The target, a CcdB family protein from Sphingomonas sp.: MAQFDAVKLRSGEFVVVLQSDLVDYLPTRLVAPLVPIDEAPSKVDRLNPIVTIDGRQYLIAVHLAATVPARQIGPTEMMLRDYDFMIKAALDILISGF

The starting design, an 88-residue minibinder: SNPPDYSDMTAAEKREMIAIYKQNIKTLRKNNEKFRAILLKRAKEAKASGDPEGLSRAEAEEIHAFFTRVMERMIKAIREFIEDPKNA

Predicted starting complex, target first:
Amino acid sequence: MAQFDAVKLRSGEFVVVLQSDLVDYLPTRLVAPLVPIDEAPSKVDRLNPIVTIDGRQYLIAVHLAATVPARQIGPTEMMLRDYDFMIKAALDILISGF
Amino acid sequence: SNPPDYSDMTAAEKREMIAIYKQNIKTLRKNNEKFRAILLKRAKEAKASGDPEGLSRAEAEEIHAFFTRVMERMIKAIREFIEDPKNA
């Protein structure tokens, strides 16, 4: 499990890991929900980047980022590292307001 | 220096982690409401400017209802950890 991996929680929720690999010794991980775009409203915000996983589009609900126990994180389903700039830009809006 | 090993947390450390997760739930609810406020502001601005392509109030409430359901699923996941007998 690495930063920007798409994973399922043990509870079944699909999330992207935001936690840097440099702090992987922590017992927790910062994650954000991945929601299929076909379930989402037609209008989206900069806080909600869209990514493609196995040909299906997902919205990242960055404003709903939450800390979960590392033990709750299941196997990696897809690596979203190619979206790192887009995801970081959304995080910057959440953290800095810029 | 020794690398941290969090697998052997004391009872006090576990209680602190549970308190952090409870605060996490409060933060999720707060951020969901802040996002709703942003959407309602955008809807008010679109109405005032007469922008037919702008966000409507009904759409803003629809978006809020959607993210509330997403938020509740995340809260359920966090609550299951808090309520696990191994962590009590």
């Amino acid at each position: 499990m690495a930063q920007f991996d798409a994973v399922k929680l043990r509870s079944g929720e699909f999330v992207v890991v935001l936690q840097s690999d440099l702090v992987d010794y922590l017992p927790t991980r910062l994650v954000a929900p991945l929601v299929p775009i076909d379930e989402a409203p037609s209008k989206v915000d900069r806080l909600n980047p869209i990514v493609t996983i196995d040909g299906r589009q997902y919205l990242i609900a960055v404003h709903l980022a939450a800390t979960v126990p590392a033990r709750q994180i299941g196997p990696t389903e897809m690596m979203l590292r190619d979206y790192d700039f887009m995801i970081k830009a959304a995080l910057d809006i959440l953290i800095s307001g810029f | 220096s020794n690398p941290p090993d969090y697998s052997d947390m004391t009872a006090a450390e576990k209680r602190e982690m549970i308190a952090i997760y409870k605060q996490n739930i409060k933060t999720l609810r707060k951020n969901n409401e802040k996002f709703r406020a942003i959407l309602l502001k955008r809807a008010k601005e679109a109405k005032a400017s007469g922008d037919p392509e702008g966000l409507s109030r009904a759409e803003a409430e629809e978006i809020h209802a959607f993210f509330t359901r997403v938020m509740e699923r995340m809260i359920k996941a966090i609550r299951e950890f808090i309520e696990d007998p191994k962590n009590a």

The binder met the target mainly through two helices. The first lay against the target strand running from Ala66 to Pro69 and reached the loop around Asp45. The second covered a largely nonpolar surface including the target's Pro33, Val35, Pro41 and Leu64, with salt bridges to Glu13 and Lys43.

Nothing here was measured in a laboratory: every structure and every effect on binding is a computed prediction. Each candidate carried one substitution, chosen by a script, and was compared with the incumbent, the best design up to that point.

## Candidate 1: position 24

Changing asparagine 24 to serine, in the binder's first helix, was favored by the calculation. Asparagine had touched the target's Ala66 and Thr67 and hydrogen-bonded to the Thr67 backbone. Serine gave up Ala66 but kept the bond, while the binder's Ile78 and Phe81 gained contacts with the target's Val68 and Gln72. A shorter polar side chain may have let the helices settle more comfortably. This became the incumbent.

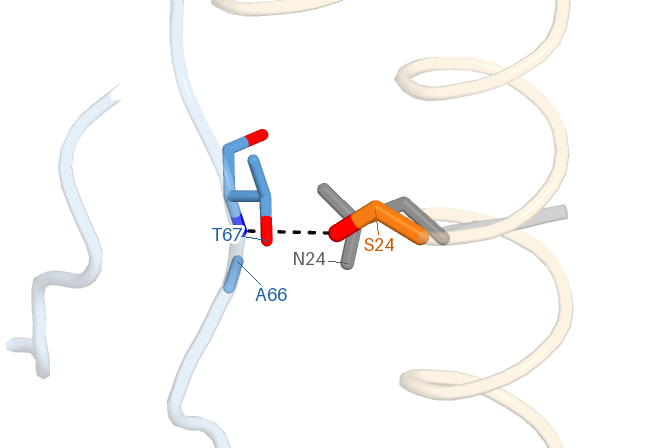
Asparagine 24 to serine beside the target's Ala66 and Thr67, with the old side chain gray, the new one orange and target residues blue. In every panel, a dashed line is a polar contact in that particular model; the text follows the consensus of the predictions, so the two can differ.

## Candidate 2: position 63

Isoleucine 63 to alanine, in the second helix, was a predicted gain. Isoleucine had leaned on the target's Pro41 and Lys43, whereas alanine touched only Pro41. Meanwhile, the binder's Asn31, Lys34 and Ile38 all picked up the target's Phe98. Removing bulk may have eased the overall fit, and alanine also suits a helix well. The substitution was carried forward with Ser24.

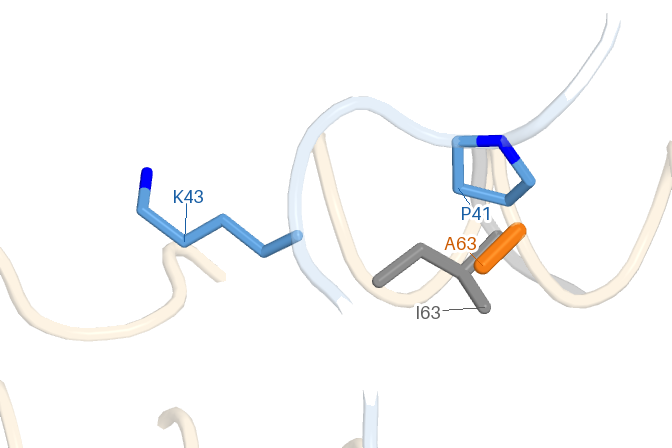
Isoleucine 63 to alanine, with the target's Pro41 and Lys43.

## Candidate 3: position 81

Phenylalanine 81 to tryptophan, late in the second helix, made little predicted difference. Both rings rested against the target's Pro69, so the larger one found no new partner. Elsewhere, the binder's Tyr6 lost its hold on the target's Pro27 and Pro69, while the binder's Met9 reached Pro27. The incumbent stayed.

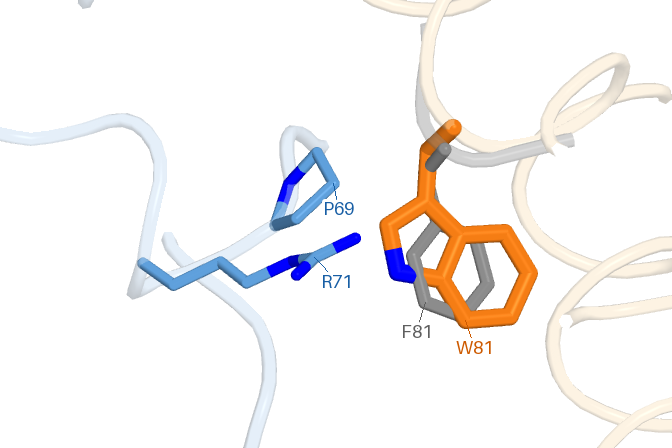
Phenylalanine 81 to tryptophan, with the target's Pro69 and Arg71.

## Candidate 4: position 55

The model was indifferent to leucine 55 to methionine, in the loop between the binder's helices. Either side chain lay against the target's Lys43. A lysine has a long hydrocarbon stem, which these similarly sized nonpolar residues probably covered equally well. Leucine was retained.

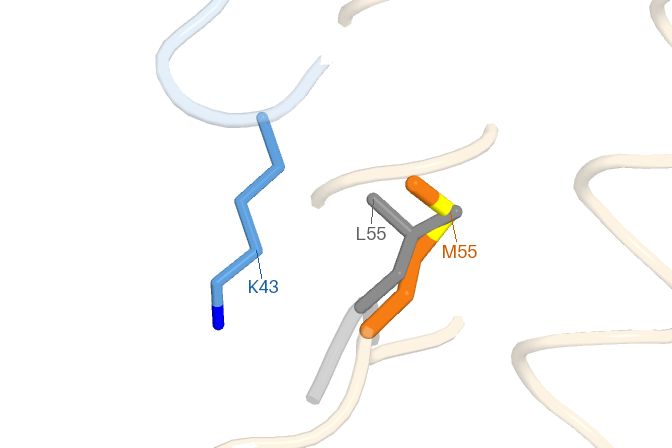
Leucine 55 to methionine, next to the target's Lys43.

## Candidate 5: position 34

Lysine 34 to phenylalanine, in the first helix, was predicted to be severely damaging. The lysine had touched the target's Phe98, but the new ring found no lasting partner, and the binder's Asn31 and Ile38 lost Phe98 too. New contacts with the target's Lys43 and Asn48 did not compensate. Two aromatic rings can pair well, yet this spot apparently suited a flexible, charged chain better. The substitution was dropped.

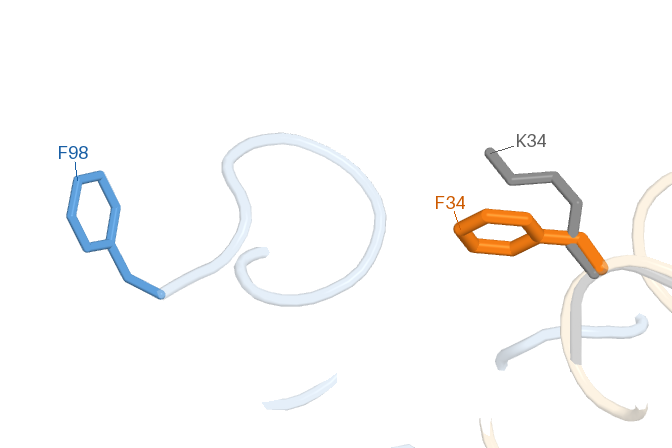
Lysine 34 to phenylalanine, with the target's Phe98.

## Candidate 6: position 81

Phenylalanine 81 to leucine was predicted to be tolerated, with no clear gain. Leucine kept the contact with the target's Pro69 and also touched Gln72. Covering the proline therefore seemed not to require an aromatic ring. The incumbent kept its phenylalanine.

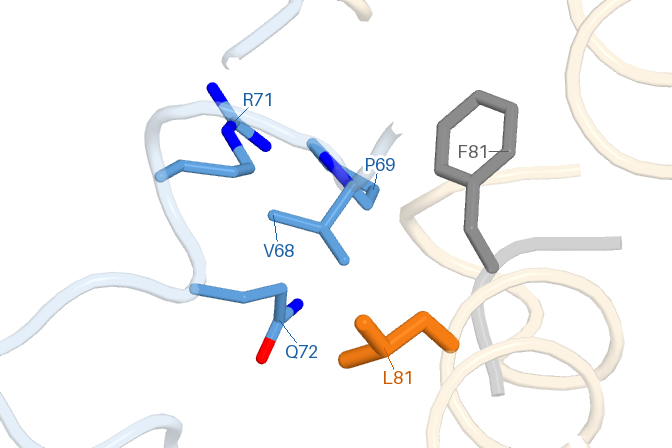
Phenylalanine 81 to leucine, among the target's Val68, Pro69, Arg71 and Gln72.

## Candidate 7: position 3

Proline 3 to asparagine, in the binder's N-terminal loop, left expected affinity about the same. Proline had simply touched the target's Ala70. Asparagine did so too, adding hydrogen bonds to that residue's backbone and to the target's Arg29. Such bonds may do little more than replace bonds to water, and the substitution was not adopted.

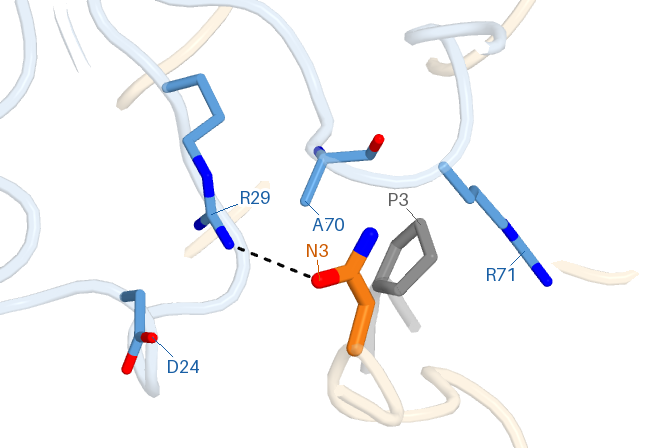
Proline 3 to asparagine, with the target's Asp24, Arg29, Ala70 and Arg71.

## Candidate 8: position 66

Phenylalanine 66 to glutamate, in the second helix, was expected to reduce affinity. The ring had spread across the target's Val35, Glu39, Ala40 and Pro41, and glutamate held only Pro41. The likely cost was the lost nonpolar cover, perhaps compounded by a negative charge near Glu39. Phenylalanine stayed.

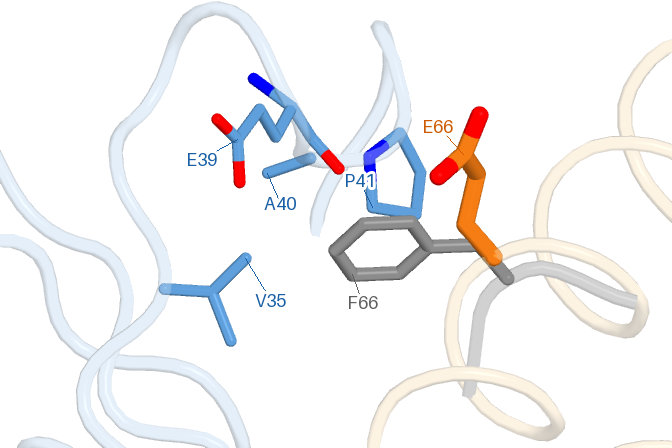
Phenylalanine 66 to glutamate, facing the target's Val35, Glu39, Ala40 and Pro41.

## Candidate 9: position 66

Phenylalanine 66 to serine was disfavored by the calculation. Serine touched the target's Pro41 and hydrogen-bonded to the Glu39 backbone, and the binder's Arg73 formed a salt bridge with Glu39. However, the target's Val35 and Ala40 lost the ring's cover, and the binder's Asn31 and Lys34 slipped off the target's Phe98. Since serine is uncharged, the missing ring was the simplest explanation for both results here. The incumbent stood.

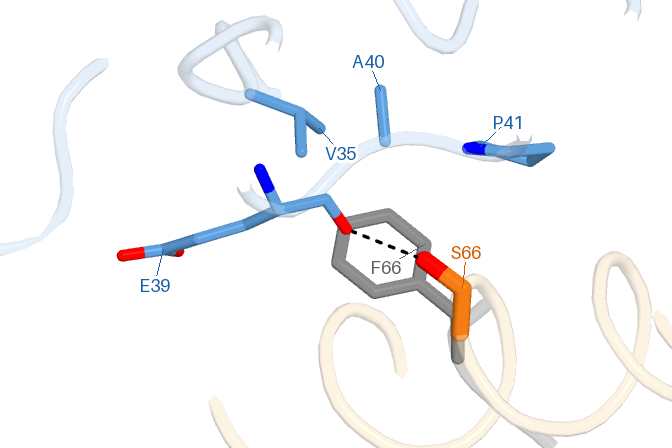
Phenylalanine 66 to serine, with the target's Val35, Glu39, Ala40 and Pro41.

## Candidate 10: position 59

Glutamate 59 to tyrosine, early in the second helix, was roughly neutral in the calculation. Glutamate had both lain against the target's Lys43 and formed a salt bridge with it. Tyrosine kept only the packing, while the backbone of the binder's Glu53 gained a hydrogen bond to that lysine. The salt bridge thus appeared replaceable, though glutamate remained in the incumbent.

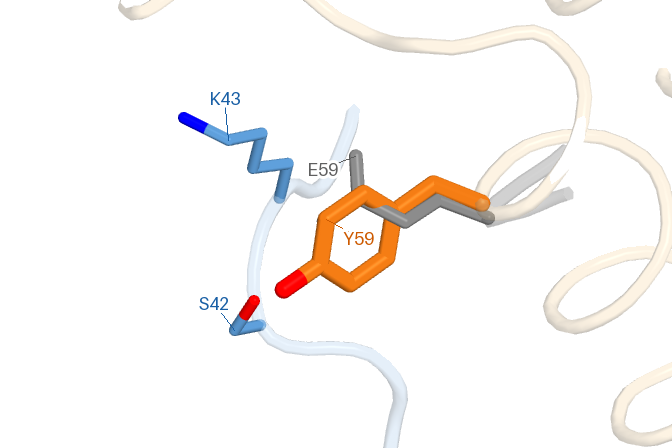
Glutamate 59 to tyrosine, beside the target's Ser42 and Lys43.

## Candidate 11: position 63

With alanine 63 changed to valine, the binder was less likely to bind, by the model. Valine added the target's Val44 to alanine's contact with Pro41, but the binder's Asn31 lost the target's Phe98, and Tyr6 lost Pro69. Like the original isoleucine, valine branches close to the backbone, which suggested that such bulk fitted poorly here even when it touched more of the target. Alanine was kept.

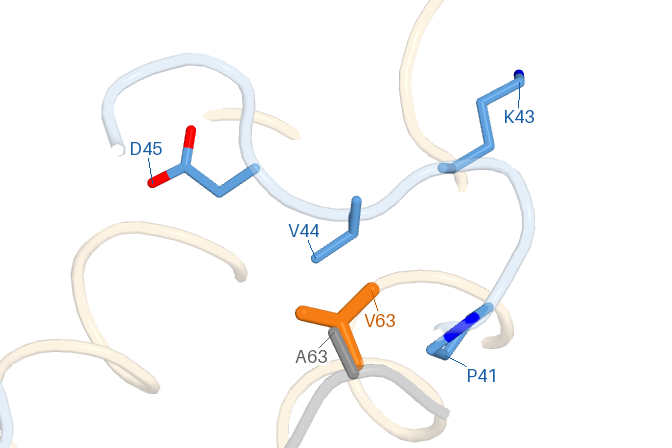
Alanine 63 to valine, with the target's Pro41, Lys43, Val44 and Asp45.

## Candidate 12: position 42

Arginine 42 to lysine, in the first helix, brought no appreciable predicted change. Both residues formed a salt bridge with the target's Asp45, so either positive group seemed to serve. Arginine stayed in place.

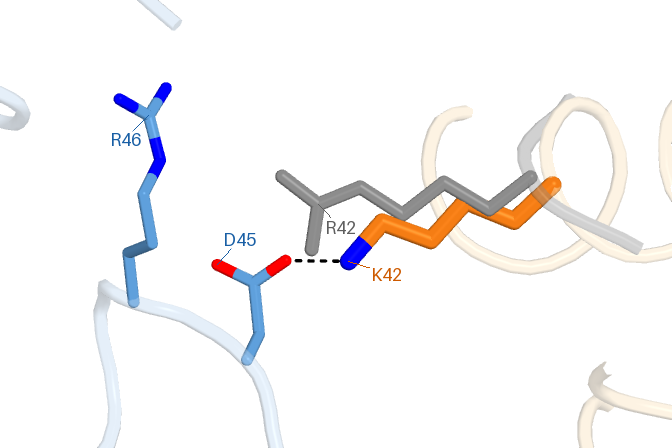
Arginine 42 to lysine, near the target's Asp45 and Arg46.

## Candidate 13: position 28

Leucine 28 to methionine, in the first helix, was expected to enhance affinity. Leucine had contacted the target's Leu64 and Ala66. Methionine kept only Ala66, but the binder's Asn32 took over at Leu64, and its Met74 and Ile82 reached the target's Leu9 and Pro69. The binder's Tyr6 and Arg73 lost packing against Pro69 and Glu13, respectively. An unbranched, flexible chain may have allowed a better overall seating, though its own contacts did not explain the gain. Met28 joined Ser24 and Ala63 in the new incumbent.

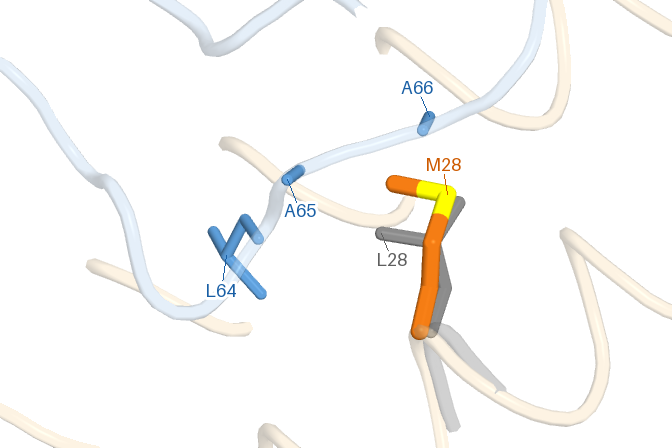
Leucine 28 to methionine, with the target's Leu64, Ala65 and Ala66.

## Candidate 14: position 4

Proline 4 to serine, in the N-terminal loop, was predicted to be tolerated without benefit. Proline had rested on the target's Pro27, while serine made no persistent contact. That proline pairing apparently contributed little, and the incumbent was unchanged.

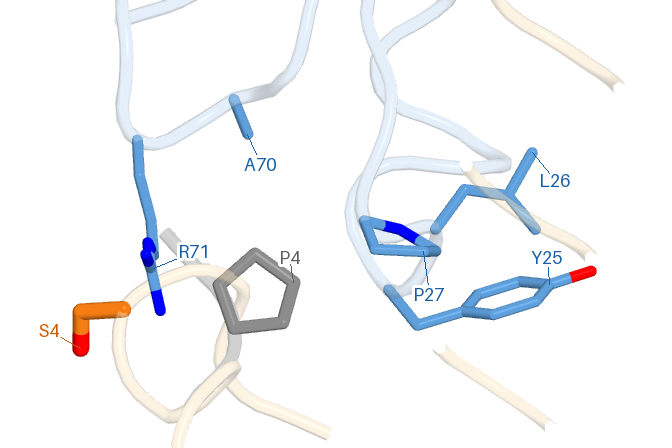
Proline 4 to serine, with the target's Tyr25, Leu26, Pro27, Ala70 and Arg71.

## Candidate 15: position 81

Phenylalanine 81 to tyrosine came out about level in the model. In this incumbent, phenylalanine touched the target's Pro69, Arg71 and Gln72, and tyrosine did the same. Its hydroxyl added no hydrogen bond to the target, while the binder's Asn87 lost a backbone bond to Arg71. Phenylalanine was retained.

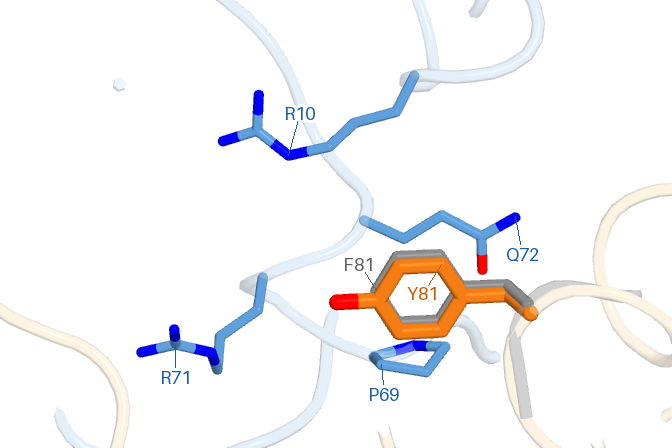
Phenylalanine 81 to tyrosine, with the target's Arg10, Pro69, Arg71 and Gln72.

## Candidate 16: position 77

Alanine 77 to lysine, in the second helix, was a large predicted loss. Alanine had touched the target's Glu13 and hydrogen-bonded through its backbone to Gln72. Lysine brushed Ser11 and Glu13, but formed no salt bridge and lost the Gln72 bond. Contacts shifted further away too: the binder's Tyr6 and Met17 left the target's Pro27, and Tyr21 left Thr28. The long side chain probably lacked room and displaced the binder, so alanine stayed.

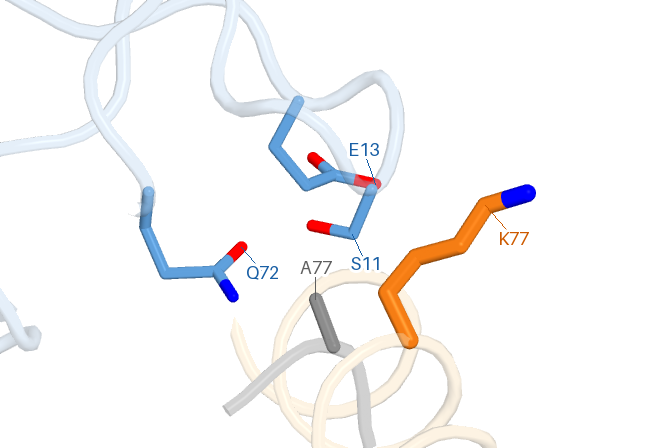
Alanine 77 to lysine, with the target's Ser11, Glu13 and Gln72.

## Candidate 17: position 4

Proline 4 to arginine had little effect on predicted binding. The contact with the target's Pro27 gave way to a hydrogen bond between the backbones of the new residue and the target's Tyr25, and the binder's Met9 replaced Tyr6 against Pro27. As with serine, the side chain's identity seemed to matter little. The substitution was not kept.

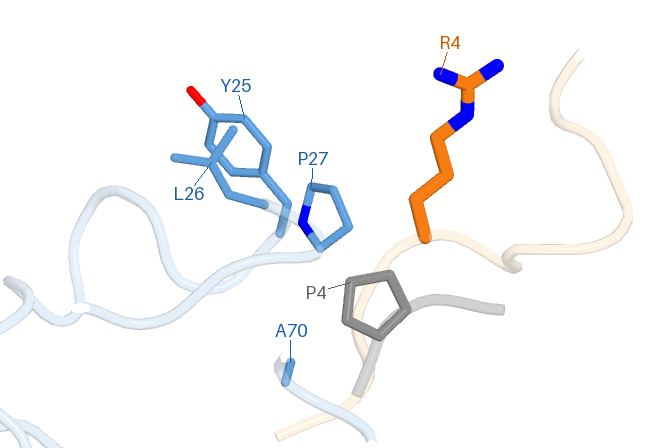
Proline 4 to arginine, with the target's Tyr25, Leu26, Pro27 and Ala70.

## The resulting design

The best design overall was candidate 13, combining Ser24, Met28 and Ala63. The calculation strongly favored it over the start and modelled its interface with confidence.

Its sequence: SNPPDYSDMTAAEKREMIAIYKQSIKTMRKNNEKFRAILLKRAKEAKASGDPEGLSRAEAEEAHAFFTRVMERMIKAIREFIEDPKNA

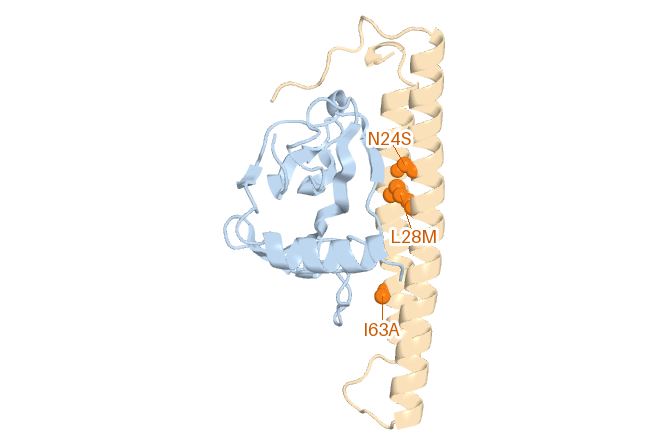
The whole final complex, with the target pale blue, the binder pale orange and the side chains that differ from the start as orange spheres.

## What the target wanted

The predictions favored nonpolar cover across the target's Pro33, Val35, Pro41 and Leu64. The binder's Phe66 was the tested part of that surface, and both polar replacements were disfavored. Its Phe67, Val70, Met71 and Met74 extended the cover, while Tyr21 and Phe35 made broad contacts from the first helix, though none of these was varied.

Around that core, the model preferred small or flexible side chains on the binder: serine at 24 to bond with the target's Thr67 backbone, methionine at 28 against Ala66, alanine at 63 beside Pro41 and alanine at 77 near Glu13 and Gln72. It also favored keeping lysine at 34 against the target's Phe98. Binder position 42 accepted either positive residue opposite the target's Asp45, position 81 accepted leucine or an aromatic ring over Pro69, and positions 3, 4, 55 and 59 tolerated the alternatives tried.

The choices to avoid, by these predictions, were polar replacements for the ring at 66, branched bulk at 63 and, above all, phenylalanine at 34 or lysine at 77. Each favored substitution shed a direct contact while others formed elsewhere, suggesting that this target rewarded a good fit of both helices more than extra contacts at any single position.